# Mutating an antibody Fv against Imm6

The target is the immunity protein Imm6 from Clostridium.

Target sequence: MIIKLDGICENGKAAVALIMSEITLNSIEQHNTEYKFCRDAIDMCWEWLEGGNVNKYEICSLIANDNKCLADITSNTEDDKLGNKYGTIMISVSYVAWQAYNKENNYHYPQYLEIIDDEYLVELIKDLIEIDKFITEEI

Starting Fv, numbered sequentially along each chain: VH: EVQLVESGGGLVQPGGSLRLSCAASGFTSSSHFMHWVRQAPGKGLEWVASINTRTGRASYADSVKGRFTISADTSKNTAYLQMNSLRAEDTAVYYCARFIPNTYGFGSHLAYWGQGTLVTVSS VL: DIQMTQSPSSLSASVGDRVTITCRASQSIYGFVAWYQQKPGKAPKLLIYSNRYLQSGVPSRFSGSRSGTDFTLTISSLQPEDFATYYCQQSFEYPLTFGQGTKVEIK

All structures and outcomes here are predicted rather than measured, so real binding may differ.

Step 1. Relative to the starting sequence, VH F33I and VH R54K together strengthen the predicted association with the target. In CDR-H1, F33 lies against target E114 and I115, and the smaller isoleucine stays against E114. In CDR-H2, lysine preserves the salt bridge that arginine makes with target D117. VH S108 loses its hydrogen bond to target Q111, but VH H32 now bonds to the backbone of target E114 and rests against I115 and D117. Slimmer side chains may let H32 settle in, though neither mutation can take the credit alone. Both enter the parent sequence, the best design so far.

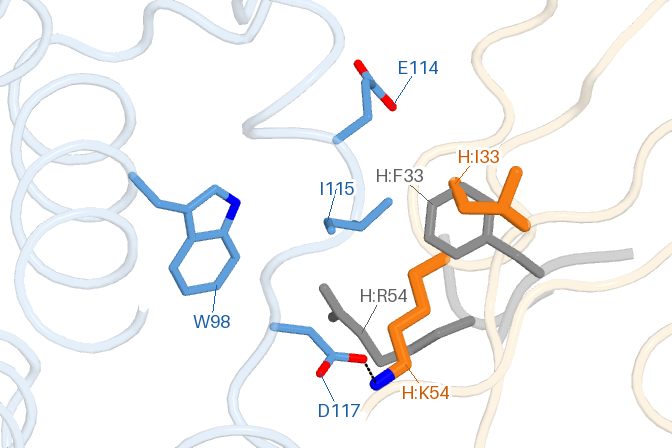
VH F33I and VH R54K near target W98, E114, I115 and D117, with old side chains in gray, new ones in orange and target residues in blue. Dashes in these pictures mark polar contacts in a single prediction; the description keeps to bonds found in a majority of the models.

Step 2. With VL G31S, the binder's modelled hold on the target is far looser. This CDR-L1 glycine only grazes target A71, D72 and S75. The serine variant cannot be placed on the target with confidence, so there are no new contacts to compare. Perhaps a side chain has no room here, or the loop needs a backbone shape that glycine adopts most easily. The parent sequence keeps G31.

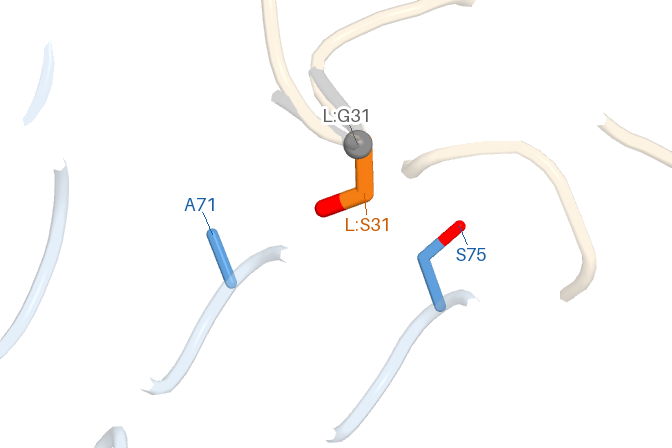
VL G31S beside target A71 and S75.

Step 3. The mutation VH G105F is predicted to destabilize binding. This CDR-H3 position just brushes target I91 and Y120 with either residue, so the large ring earns little. Other contacts shift: VH N52 and N102 gain hydrogen bonds and VH F106 reaches target I91, while VH H32 loses its contacts with target E114, I115 and D117. The cost may come from rearranging the neighbors to fit the ring. Glycine stays.

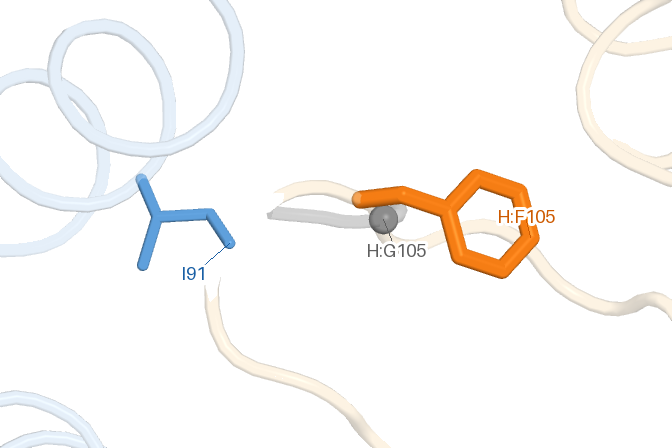
VH G105F next to target I91.

Step 4. The prediction places VL S28H with VL E93H below the parent sequence. In CDR-L1, H28 keeps serine's hydrogen bond to target D66 and adds a bond to D72. In CDR-L3, H93 presses against target Q111 and hydrogen bonds to it, where glutamate hardly makes contact. Meanwhile, VL Y30 trades its bond to target D66 for the N65 backbone, VH F106 leaves target A71, and VL R52 loses a bond to the target T74 backbone. These disturbances may outweigh the local gains, but the blame cannot be divided between the histidines. Neither is kept.

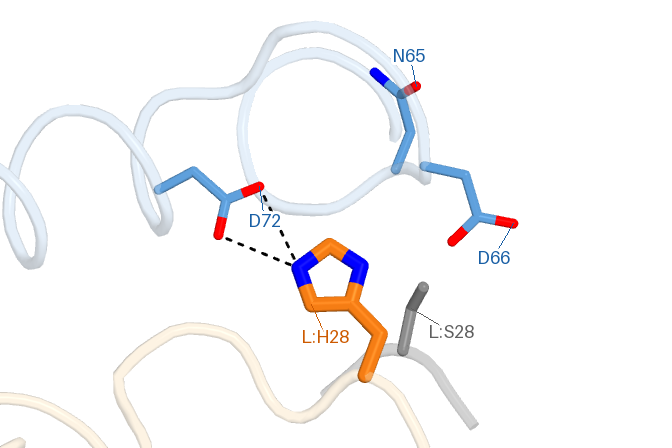
VL S28H with target N65, D66 and D72.

Step 5. Compared with the parent sequence, VL Y53F strengthens the computed association. The CDR-L2 tyrosine sits against target T74 and hydrogen bonds to the backbone of G83. Phenylalanine has no hydroxyl to offer, and instead packs against both residues. Elsewhere, VH F99 gains contact with target Y120 and VL R52 with target T77, although VH N52 and VL R52 lose hydrogen bonds. A plain ring may fit more closely against the flat surface that a helical glycine exposes. The mutation joins the parent sequence.

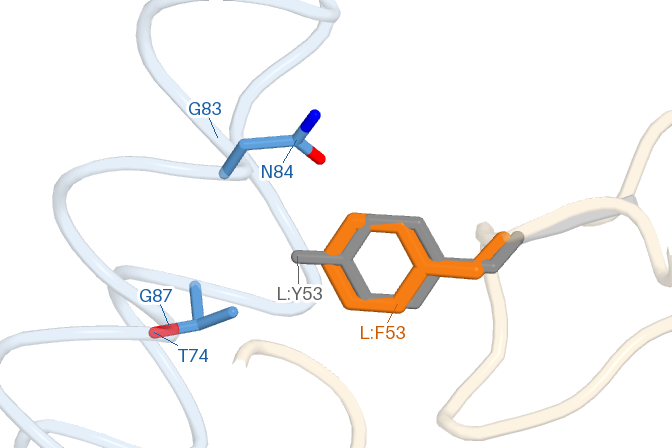
VL Y53F among target T74, G83, N84 and G87.

Step 6. After VH F106G, the expected hold on the target is looser. From CDR-H3, F106 reaches target A71, T74 and M90, a largely nonpolar patch formed by helices. Glycine makes only glancing contact with target M90 and I115. Nearby, the VH T103 backbone loses its hydrogen bond to target T88, and new bonds from VH Y104 and S108 do not make up the difference. The likely problem is a hydrophobic patch left unfilled, and the mutation is dropped.

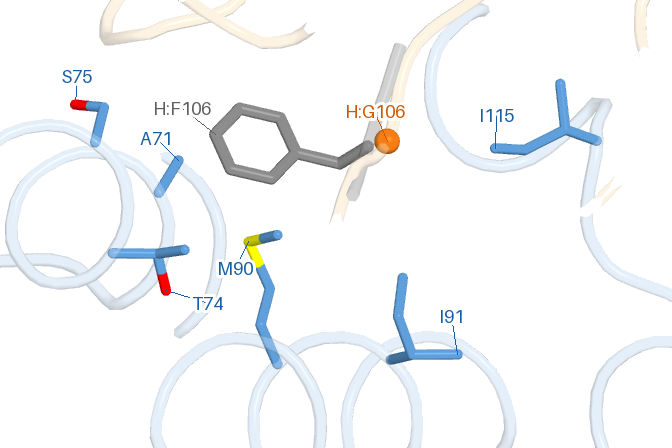
VH F106G with target A71, T74, S75, M90, I91 and I115.

Step 7. For VH R57K with VH Y104T, the computed verdict is destabilizing. In CDR-H2, lysine retains the salt bridge to target E114 but lacks arginine's hydrogen bond to the target Y107 backbone. In CDR-H3, threonine still touches target N84 but no longer covers G87 as the tyrosine ring does. The bond from VH T103 to target T88 also goes. Each shorter side chain does only part of the old job, so either could be responsible. The parent sequence is unchanged.

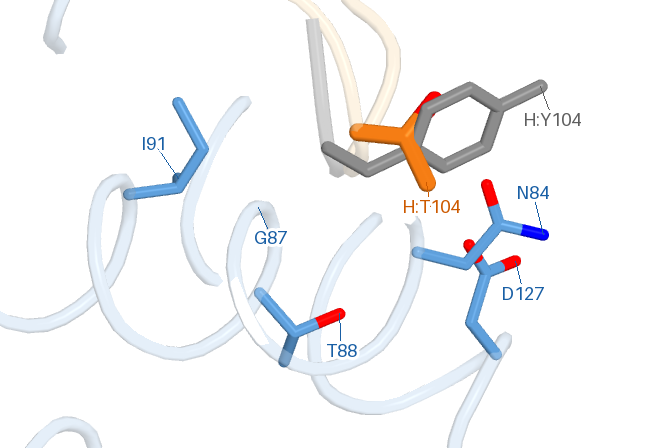
VH Y104T near target N84, G87, T88, I91 and D127.

Step 8. Modelling puts VH F99Y with VL F32I far below the parent sequence. In CDR-H3, Y99 stays on target I115 and bonds to its backbone, but gives up phenylalanine's packing against Y120. In CDR-L1, F32 lies against target A71 and Y112, whereas isoleucine scarcely reaches Y112. VH F106 shifts from target A71 toward I63 and Y112, and VH R57 and T103 lose hydrogen bonds. Removing the VL ring may unsettle the surrounding packing, though this pair alone cannot show it. Both mutations are discarded.

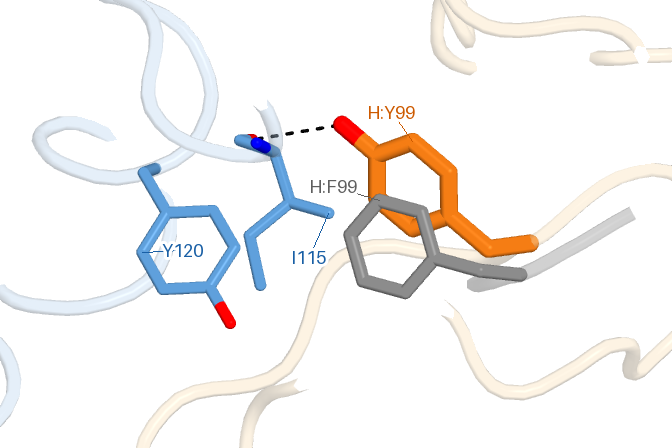
VH F99Y beside target I115 and Y120.

Step 9. Relative to the parent sequence, VL F92L leaves the predicted association about the same. The CDR-L3 phenylalanine contacts target A64 and Y112, and leucine keeps only Y112. Contacts appear elsewhere, including hydrogen bonds from VH N52 to target E114 and from the VL Y94 backbone to target Q111. A hydrophobic side chain against Y112 seems sufficient here, aromatic or not. With no clear gain, F92 stays.

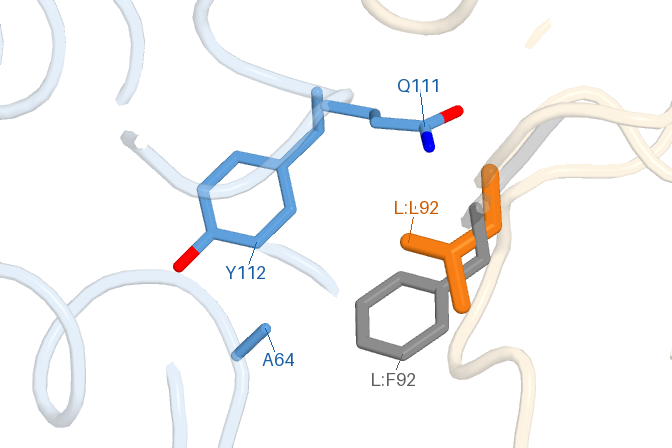
VL F92L with target A64, Q111 and Y112.

Step 10. VL S28F makes the modelled grip on the target much looser. The ring rests against target D72 but cannot replace serine's hydrogen bond to D66. VL Y30 also loses its bond to D66, as it does in step 4, and VH R57 lets go of the target Y107 backbone. A bulky residue at VL position 28 may disturb Y30, and a nonpolar one is also a poor partner for these aspartates. Serine is retained.

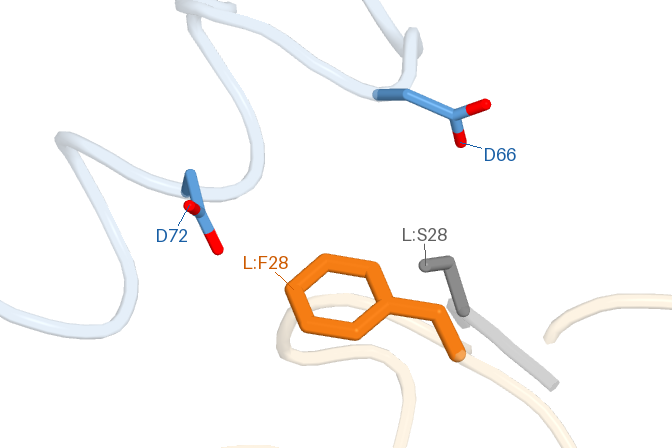
VL S28F near target D66 and D72.

Step 11. VH S30N is predicted to be neutral for binding. The CDR-H1 serine only skims target E119, and asparagine finds no consistent partner. VH N52 gains a hydrogen bond to target E114, with no evident benefit. Position 30 appears to lie at the rim of the interface, where swapping small polar residues matters little. The mutation is not carried forward.

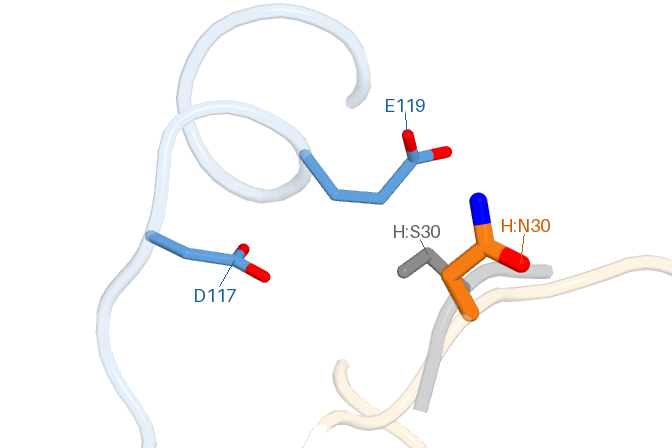
VH S30N with target D117 and E119.

Step 12. The prediction places VH F106L about level with the parent sequence. Leucine keeps target M90 and exchanges A71 and T74 for I91, S94, Y112 and I116. Some contacts elsewhere lapse, including the bond between VL S28 and target D66. Read alongside the glycine in step 6, this suggests that the site needs hydrophobic bulk but accepts more than one shape. The parent sequence keeps F106.

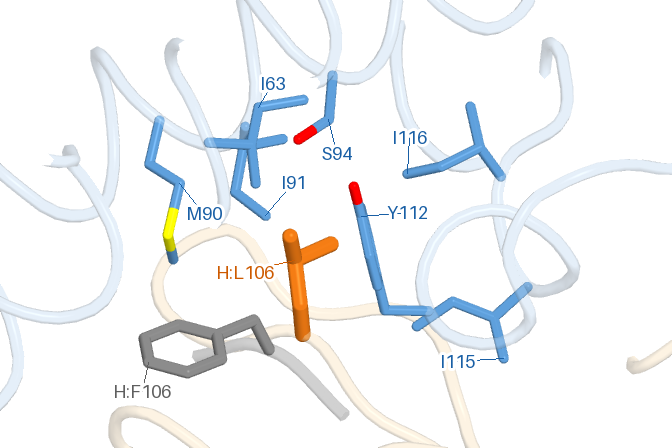
VH F106L among target I63, M90, I91, S94, Y112, I115 and I116.

Step 13. Against the parent sequence, VH Y104S with VL R52V greatly weakens the computed association. Serine preserves tyrosine's contacts with target N84 and G87 and adds a hydrogen bond to N84. In CDR-L2, R52 lies along target S75 and T77, bonds to the T77 backbone and forms a salt bridge with D80, while valine keeps only the S75 contact. Losing arginine's reach and charge looks like the larger cost, although neither mutation is tested alone. Neither is adopted.

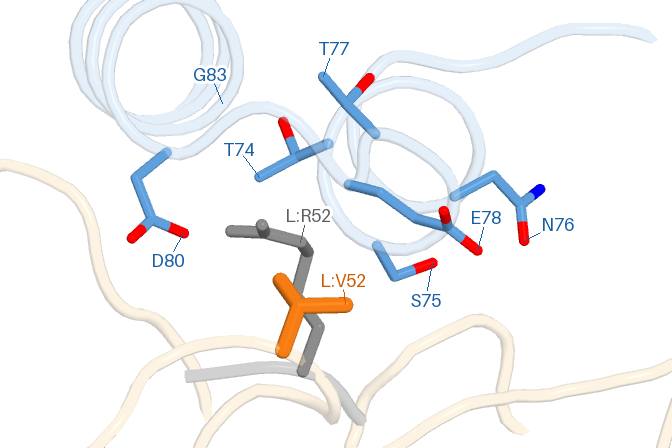
VL R52V beside target T74 through E78, D80 and G83.

Step 14. With VH N52A and VH R57K, the expected hold is far looser. In CDR-H2, N52 lightly touches target E114, and alanine has no lasting contact. K57 again keeps the E114 salt bridge and loses the bond to the target Y107 backbone. VH H32 comes away from target D117, while VH S30, VH S108 and VL Y94 gain hydrogen bonds. Both variants carrying R57K fall behind, which hints that arginine matters, but each includes another mutation. The contacts do not fully explain so large a drop. The parent sequence stands.

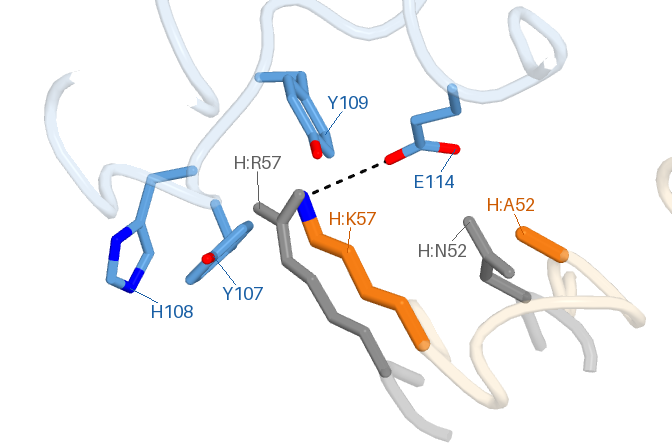
VH R57K and VH N52A near target Y107, H108, Y109 and E114.

Step 15. On its own, VH F99Y is computed to be neutral for binding. Tyrosine keeps the packing against target I115 and Y120 and adds a hydrogen bond to Y120. Target E114 loses its salbridge partner, VH R57, but gains a bond from VL Y94. Since the hydroxyl is tolerated, the large loss in step 8 points to VL F32I, alone or in combination with F99Y. F99 is retained.

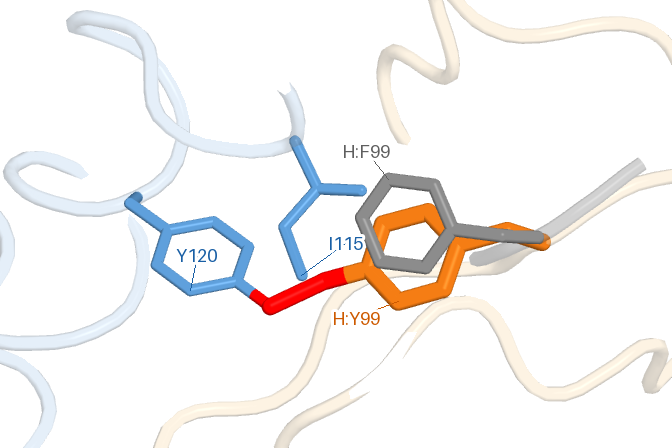
VH F99Y with target I115 and Y120.

The best design overall is the one from step 5, carrying VH F33I, VH R54K and VL Y53F. Its interface is modelled with confidence, and its predicted binding is far better than that of the starting Fv.

Final sequence: VH: EVQLVESGGGLVQPGGSLRLSCAASGFTSSSHIMHWVRQAPGKGLEWVASINTKTGRASYADSVKGRFTISADTSKNTAYLQMNSLRAEDTAVYYCARFIPNTYGFGSHLAYWGQGTLVTVSS VL: DIQMTQSPSSLSASVGDRVTITCRASQSIYGFVAWYQQKPGKAPKLLIYSNRFLQSGVPSRFSGSRSGTDFTLTISSLQPEDFATYYCQQSFEYPLTFGQGTKVEIK

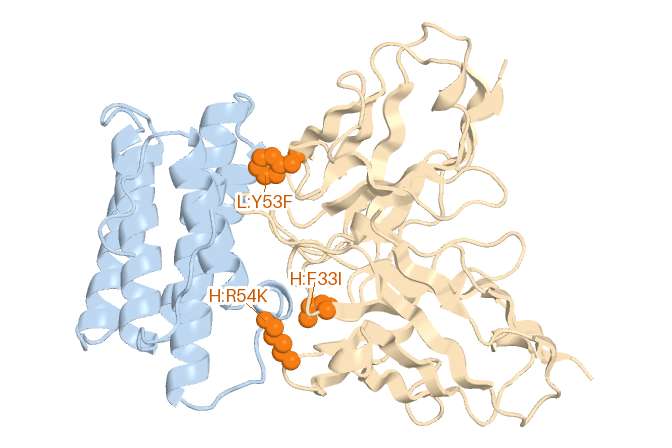
The whole final complex, with the target in pale blue, the binder in pale orange and side chains that differ from the start as orange spheres.

Against Imm6, the predictions favor hydrophobic side chains over the patch around target A71, M90, Y112 and I115. That means phenylalanine or leucine at VH 106 and VL 92, phenylalanine or tyrosine at VH 99, and probably a ring at VL 32. Against target T74 and G83, phenylalanine is preferred to tyrosine at VL 53.

For the target's acidic residues, the predictions favor charged and polar partners: VL R52 for D80, VH R57 for E114, VL S28 and Y30 for D66, and VH H32 and K54 for D117, with VH I33 alongside. VL R66 and VH T103 also engage target D72 and D127, respectively, though no mutation tests them.

The predictions argue against enlarging the glycines at VL 31 and VH 105, putting bulk at VL 28 or removing the side chain at VH 106, and, less certainly, against shortening the arginines at VL 52 and VH 57. They also suggest judging any new hydrogen bond by what happens to the contacts around it.